# Designing a minibinder against BetI

BetI is a helix-turn-helix transcriptional regulator from Pseudomonadota. The site considered here is mostly helical, with hydrophobic side chains interspersed with polar groups and bordered by loops.

Target sequence: MTSKANTPRPPKQPDQVKKRLFRSATTLLSTGQPVSIGAIAGAAGVSKGAVQHHFGTKEQLLAALFDLYMDEFNEALALEDTSAPPALRYARMSLNATSYEDTEGWRAMVVATVIDRGLAARWSERAESERALDQPPAANALLVRLAADGLWLSDLLSTYKVDKKQREELDVLMQGLLRNP

The starting binder has 74 residues and no reliably predicted position on the target.

Starting sequence: SATAEALRLAQFTLQQSERAMEKAREALKEKGISGSDRQFLKAVYAHNKRHARMLEDIIDELREELEEEEEEEE

Predicted starting complex, target first:
Amino acid sequence: MTSKANTPRPPKQPDQVKKRLFRSATTLLSTGQPVSIGAIAGAAGVSKGAVQHHFGTKEQLLAALFDLYMDEFNEALALEDTSAPPALRYARMSLNATSYEDTEGWRAMVVATVIDRGLAARWSERAESERALDQPPAANALLVRLAADGLWLSDLLSTYKVDKKQREELDVLMQGLLRNP
Amino acid sequence: SATAEALRLAQFTLQQSERAMEKAREALKEKGISGSDRQFLKAVYAHNKRHARMLEDIIDELREELEEEEEEEE
Repeated sequence: MTSKANTPRPPKQPDQVKKRLFRSATTLLSTGQPVSIGAIAGAAGVSKGAVQHHFGTKEQLLAALFDLYMDEFNEALALEDTSAPPALRYARMSLNATSYEDTEGWRAMVVATVIDRGLAARWSERAESERALDQPPAANALLVRLAADGLWLSDLLSTYKVDKKQREELDVLMQGLLRNP
Repeated sequence: SATAEALRLAQFTLQQSERAMEKAREALKEKGISGSDRQFLKAVYAHNKRHARMLEDIIDELREELEEEEEEEE
């Protein structure tokens, strides 16, 4: 029998502090401000010691932040049609892109890979793990993933205007490329 | 053919990467660019350069496959 009849109000949760620290780091990265334990602590309204207690080093905090964005992306990916090939499910995240929070968070992560080589390696490891799920032909699956990344970057840089009809046409083409012979 | 369609997508995607690199390079020349924008544009350039190299390899392989398909149809 569980004692759930009178659950006390929890103290300020470590997850809530971690979320504030993550938002602070994301804002610093996306606005071009220095990313240091002190800057993150100041932006979050906590001490340097609190940041170090929750994450340790700046590098560990950035890795945890990256893992958060990747886990959230993977959760969203899991909601895509699971009967579709993995590369098509990935591409549909870009084809059906939502706007604000994904853009700012991912802009911050892209910037972070420039300032932290360990994070760049971490991103590559995650991408390789996802590509390992692809079925033959592997070249077509890689191509679909690269095209999806290009579309995402096109949206960020406004290099092309790819409207809804064109996105639907791309979806059909990608389906054909990933269909078994 | 499926190979021809893949080649067209690969060529389109390579063009996207090249245009992103060109736009990033041009923006990096602008005076007054913020440090955040500079870092972001450098990352975009590097990412697209890597993708373009991969796409060039894919395009080469697809062209060879298409050539073989055309020879078999003779």

All structures and outcomes below are computed, not measured, and real binding may differ. Each mutant is made from, and compared with, the working design, meaning the best one so far. Mutations always refer to the binder.

## 1. A2R

Following A2R, the complex is predicted to be more stable. The binder gains a defined pose, with Arg2 in helix 1 hydrogen bonding to the backbone of target Arg179. Arginine's reach may supply an anchor that alanine cannot. A2R is kept.

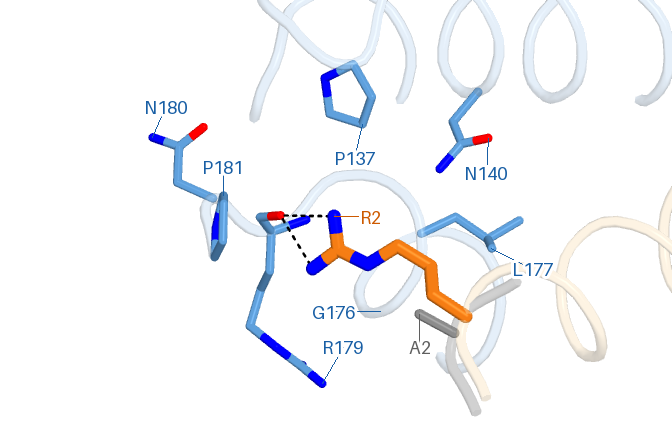
A2R near target Leu177, Arg179 and Asn180, with the old side chain gray, the new one orange and target residues blue. Throughout, dashed lines are the polar contacts of just the one model drawn; the discussion ignores those that don't recur across predictions.

## 2. E74Q

The predicted affinity with E74Q roughly equals that of the working design. Neither side chain at this terminal loop position keeps a contact with BetI, which probably makes its charge unimportant. Glu74 stays.

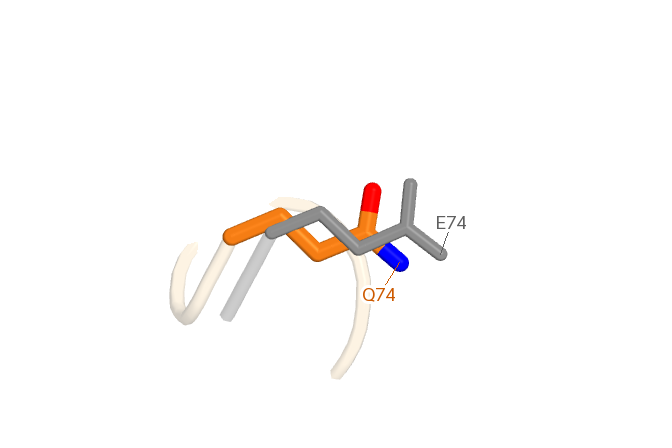
E74Q, with no target residue close enough to draw.

## 3. A43L

The A43L mutant is expected to bind less tightly. Ala43, in helix 2, rests against target Val110; with leucine, the binder cannot be placed reliably. The space may be too small for a larger side chain. Ala43 stays.

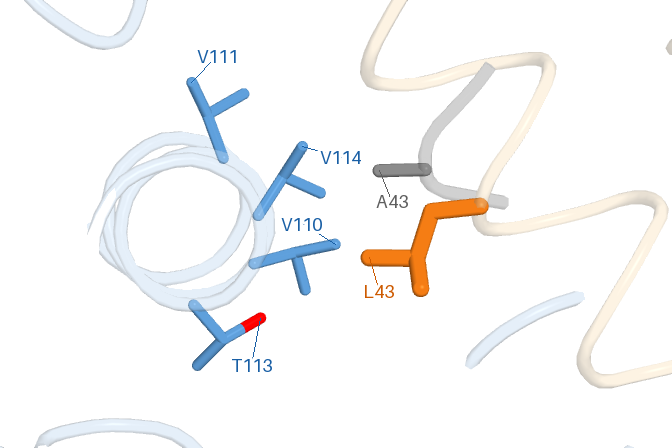
A43L beside target Val110, Val111 and Val114.

## 4. Q39H

Changing the binder by Q39H has essentially no net effect on modelled binding. Glutamine and histidine both lie against target Val111, suggesting that either offers enough surface at this helix 2 position. Gln39 stays.

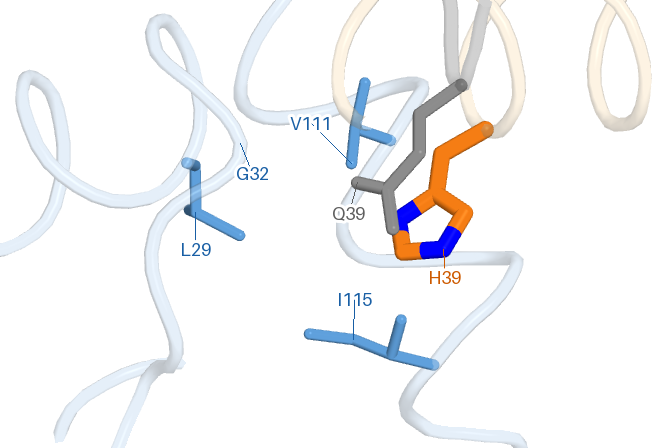
Q39H near target Leu29, Val111 and Ile115.

## 5. M54G

For M54G, binding is expected to fall. Met54 in helix 2 covers target Leu146, whereas the mutant has no dependable pose. Glycine removes a hydrophobic side chain and tends to loosen helices, and either effect could matter. Met54 stays.

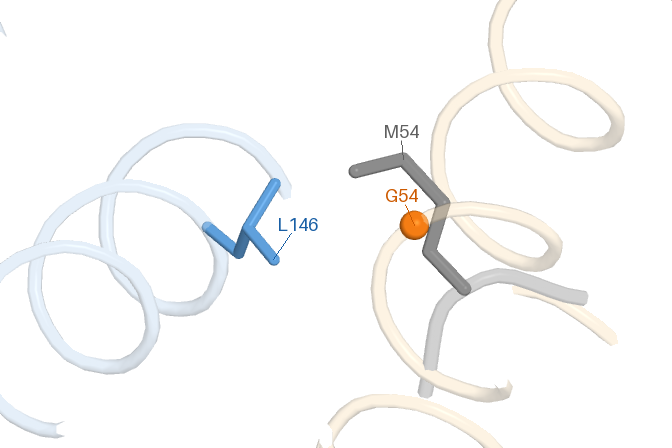
M54G beside target Leu146.

## 6. L9Y, K23E and F40Y

Together, L9Y, K23E and F40Y are predicted to destabilize binding greatly. In helix 1, Leu9 sits among target Leu143, Ala147, Leu173 and Leu177, while Lys23 meets target Thr159 and Tyr160. In helix 2, Phe40 contacts a target patch including Arg107, Val110 and Val111.

The mutant's placement is uncertain. Crowding at position 9 is plausible, but the charge reversal at 23 and the added hydroxyl at 40 cannot be separated from it. The set is discarded.

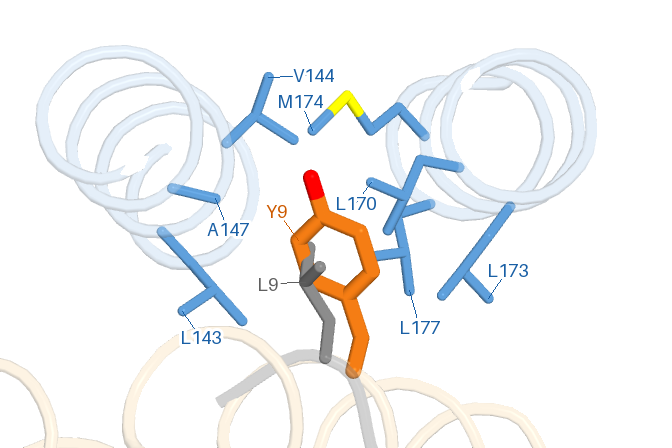
L9Y laid onto the earlier design's pose, among target Leu143, Ala147, Leu173 and Leu177.

## 7. H51L

Following H51L, the modelled complex is far more stable. His51 in helix 2 touches target Leu146 and Asp149. Leucine keeps only the Leu146 contact, and binder His47 gains one with target Leu153. A nonpolar side chain probably suits this hydrophobic neighbor better than polar histidine does. H51L is kept.

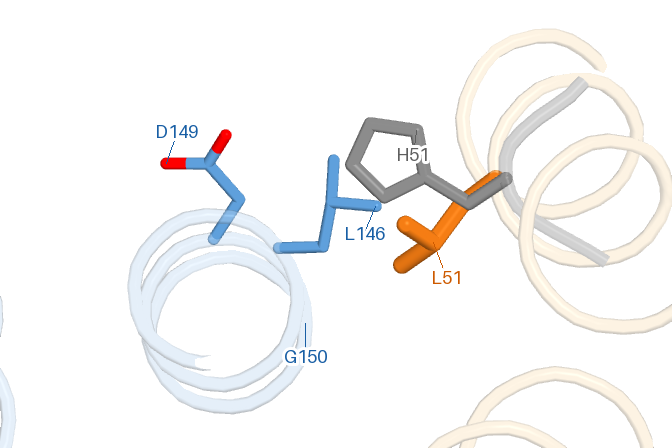
H51L near target Leu146, Asp149 and Gly150.

## 8. A43Q

The computed affinity with A43Q trails that of the working design by a wide margin. Ala43 now nestles among target Val110, Val111 and Val114, of which glutamine retains only Val114. Helix 1 gains contacts, but helix 2 loses others with target Thr31, Val111 and Leu153. Since both leucine and glutamine fare worse here, size is the likely problem. Ala43 stays.

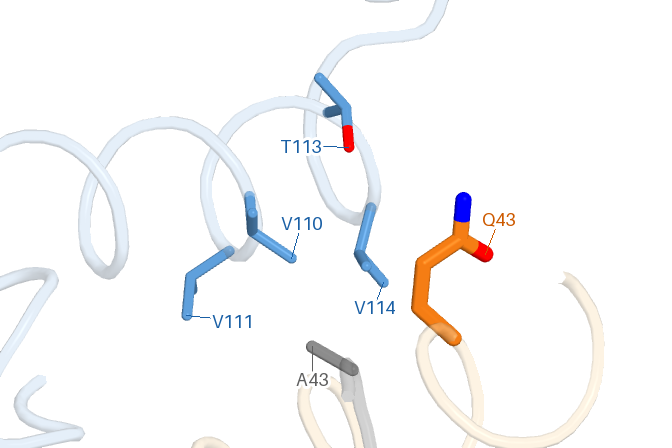
A43Q beside target Val110, Val111 and Val114.

## 9. S36G

The S36G mutant is predicted to bind more tightly. Ser36 in helix 2 leans on target Thr31, whereas glycine forms a backbone-to-backbone hydrogen bond with it, perhaps because losing the side chain allows a closer approach. Binder Gln16 also gains a hydrogen bond to target Tyr160, while binder Phe40 loses contact with target Leu157. S36G is kept.

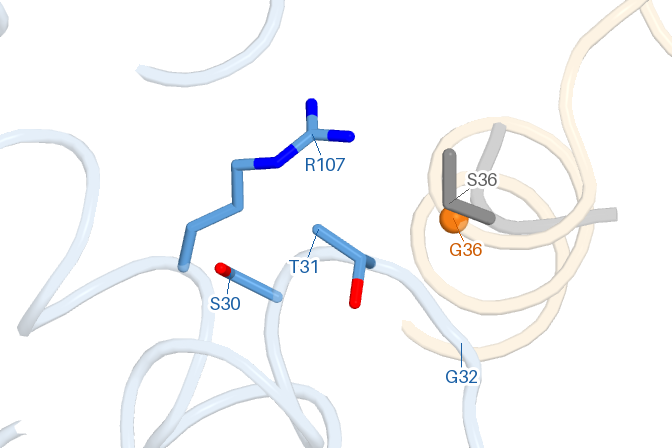
S36G near target Ser30, Thr31 and Gly32.

## 10. L9V, A20E and L41F

Changing the binder by L9V, A20E and L41F severely impairs predicted binding. Leu9 occupies a broad hydrophobic patch, while Ala20 in helix 1 and Leu41 in helix 2 only graze target Leu157. No reliable pose emerges for the mutant. Valine may underfill the patch, or glutamate may bring charge against a nonpolar surface, but neither cause is isolated. None is kept.

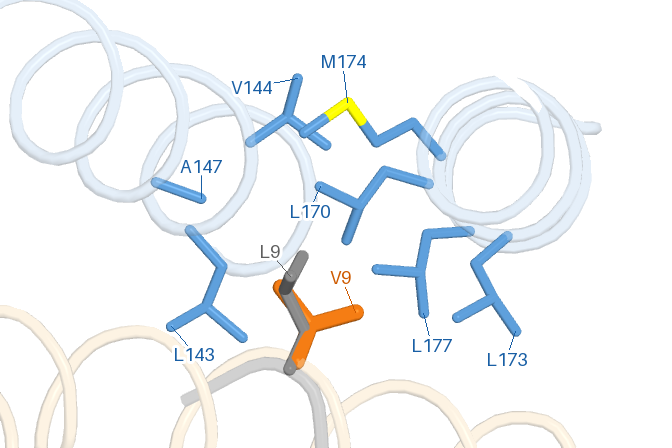
L9V among target Leu143, Ala147, Leu173 and Met174.

## 11. R19Y

For R19Y, binding is expected to hold about steady. Arg19 in helix 1 touches and hydrogen bonds to target Tyr160. Tyrosine lies against target Thr159 and Tyr160 without that bond, and binder Gln16 loses its own bond to Tyr160. Extra packing may offset these losses. Arg19 stays.

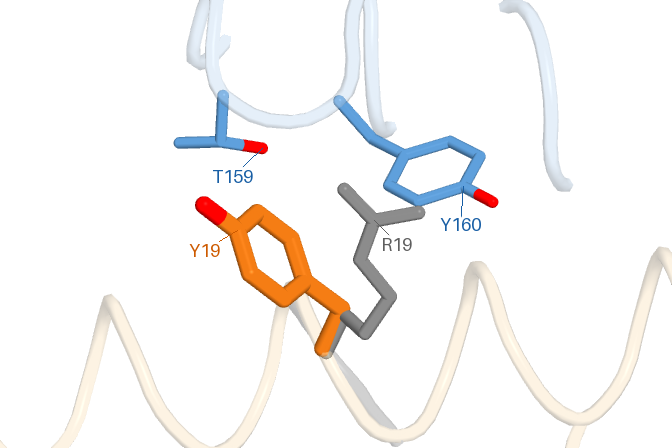
R19Y beside target Thr159 and Tyr160.

## 12. F40Q

F40Q is computed to be strongly destabilizing for binding. Phe40 spans target Arg107, Val110, Val111 and Leu156, but glutamine makes no lasting contact. The pose shifts, and the binder loses the Gly36 backbone bond, the Asp37 salt bridge to target Arg107 and the Ala43 contact with target Val114. The ring appears to seat this end of helix 2. F40Q is discarded.

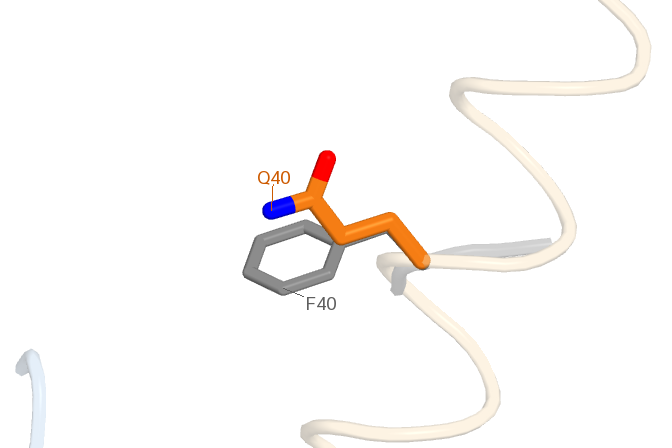
F40Q with the old binder laid onto the new pose and no target residue close enough to draw.

## 13. A6L, A20L and L51I

Following A6L, A20L and L51I, the predicted complex is far less stable. In helix 1, two lightly touching alanines become leucines, with Leu6 against target Asn140 and Leu177, and Leu20 against target Leu153. Ile51, however, only brushes target Leu146, and binder Gln16 and Gly36 lose their hydrogen bonds to the target. Added bulk or altered branching may disturb the fit despite new contacts elsewhere. None is kept.

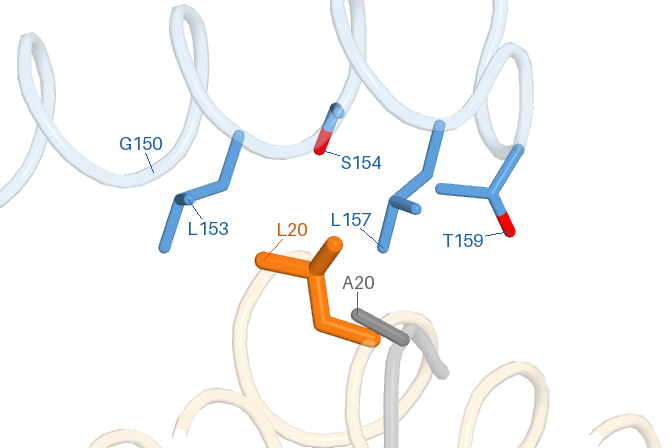
A20L near target Leu153, Ser154 and Leu157.

## 14. F12W, D37F and A46L

The expected affinity with F12W, D37F and A46L falls far below that of the working design. Beforehand, Phe12 in helix 1 meets target Leu170; in helix 2, Asp37 pairs with target Arg107 and Ala46 skims target Val114. Afterward, the pose is uncertain. Losing the salt bridge or enlarging any of these side chains could be responsible. None is kept.

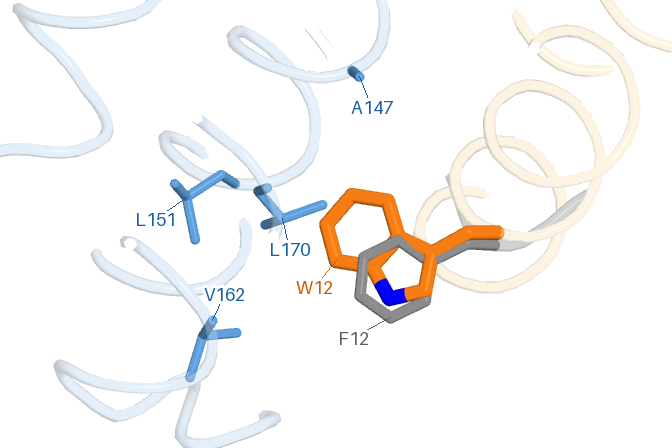
F12W near target Leu151, Val162 and Leu170.

## 15. R2W, Q16R and F40Y

The mutant combining R2W, Q16R and F40Y is predicted to bind more tightly. Trp2 gives up arginine's bond to the backbone of target Arg179 and lies against target Gly176, Leu177 and Asn180.

In helix 1, Gln16 engages only target Tyr160. Arg16 forms a salt bridge with target Asp155, hydrogen bonds to target Ser154, Thr159 and the Tyr160 backbone, and touches target Leu151 and Val162. Its long stem and charged tip seem well matched to this mixed surface.

Tyr40 retains phenylalanine's contacts except target Leu156. Binder Ala20, Lys23 and Val44 gain contacts, while Gly36 loses its backbone bond and Leu9 parts from target Leu177. The Arg16 network is an appealing explanation, but no mutation is tested alone. All three are kept.

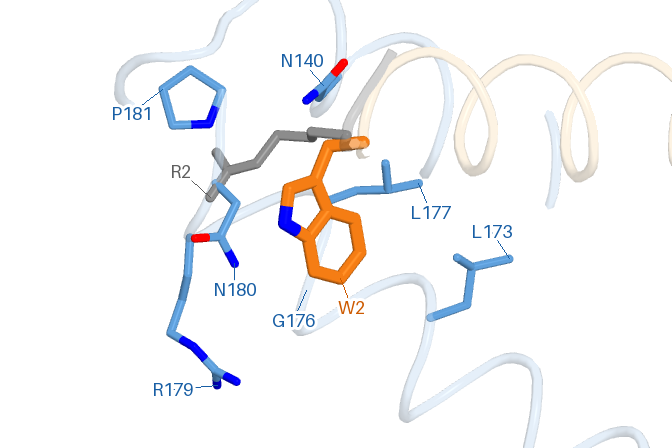
R2W near target Gly176, Leu177, Arg179 and Asn180.

## 16. L41V

Changing the binder by L41V leaves computed binding about the same. Both side chains only brush target Leu157, so shortening this one probably costs little packing. Leu41 stays.

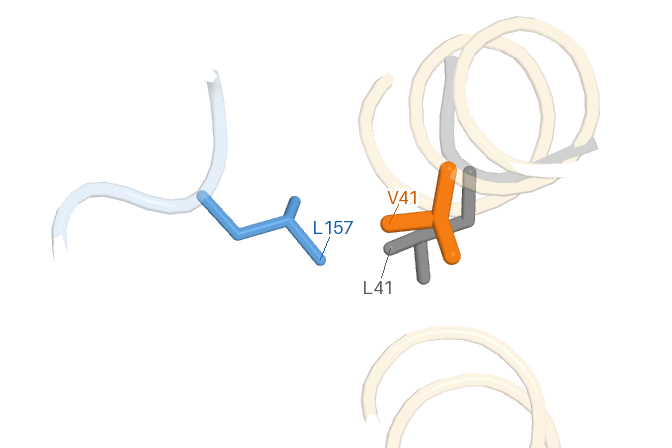
L41V beside target Leu157.

## 17. A20N, D37Y and H47K

For A20N, D37Y and H47K, binding is expected to fall sharply. In the working design, Ala20 touches target Ser154 and Asp37 pairs with target Arg107. His47, in helix 2, sits among target Val110, Val114, Trp123 and Leu153, hydrogen bonding to target Thr113 and the Val110 backbone.

The mutant adopts a different pose, with Asn20 and Lys47 engaging target Glu72 and Glu75 and Tyr37 finding no steady partner. These new polar contacts apparently cannot replace the original fit, though each mutation's share is unknown. None is kept.

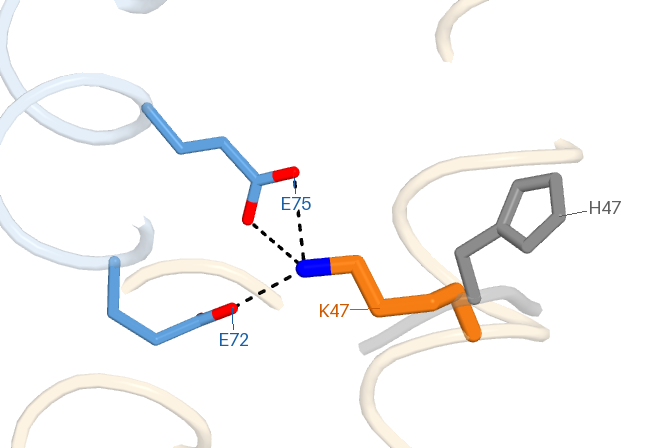
H47K near target Glu72 and Glu75, with the old binder laid onto the new pose.

## 18. Y40Q

Y40Q is predicted to destabilize binding greatly. Tyr40 rests on target Arg107, Val110 and Val111, and with glutamine the binder has no trustworthy placement. As with F40Q, a flexible polar side chain seems a poor substitute for a broad ring. Tyr40 stays.

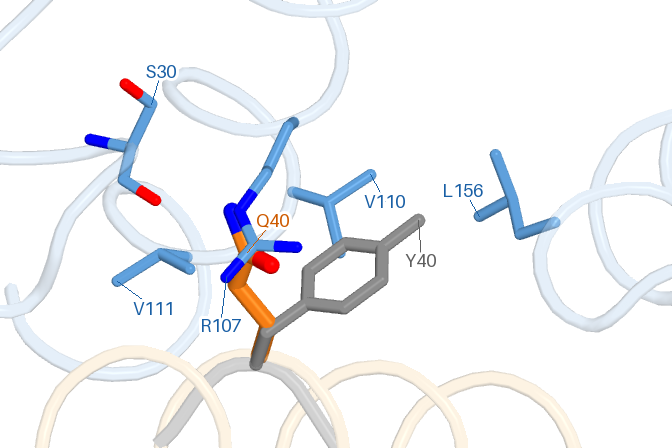
Y40Q laid onto the earlier design's pose, near target Arg107, Val110 and Val111.

## The final design

The best design is mutant 15, which differs from the start by A2W, Q16R, S36G, F40Y and H51L. It is predicted to bind far better than the starting binder, with a confidently modelled interface.

Final sequence: SWTAEALRLAQFTLQRSERAMEKAREALKEKGISGGDRQYLKAVYAHNKRLARMLEDIIDELREELEEEEEEEE

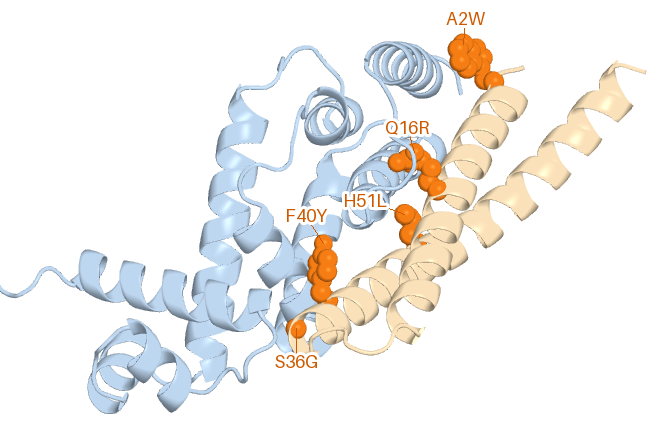
The final complex, with the target pale blue, the binder pale orange and side chains that differ from the start as orange spheres.

## What BetI wants from a binder

The predictions favor two helices that combine hydrophobic packing with well-placed polar groups. On helix 1, the best design sets Leu9 against target Leu143, Ala147, Leu173 and Met174, flanked by aromatic Trp2 and Phe12, while Arg16 reaches target Asp155 and the adjoining loop. These choices are tested only in combinations, so their individual importance is inferred.

On helix 2, single mutations give firmer guidance. The predictions favor an aromatic ring at 40, small alanine at 43 against the target's valines, and nonpolar leucine at 51 and methionine at 54 over target Leu146. Glycine at 36 helps when introduced, although its hydrogen bond does not persist. The final contacts also suggest keeping acidic Asp37 opposite target Arg107, and His47, which both packs and hydrogen bonds.

The clearest changes to avoid are enlarging residue 43, replacing the ring at 40 with glutamine and removing the side chain at 54. Substitutions at 9, 20 and 37 deserve caution, since every combination containing one weakens predicted binding.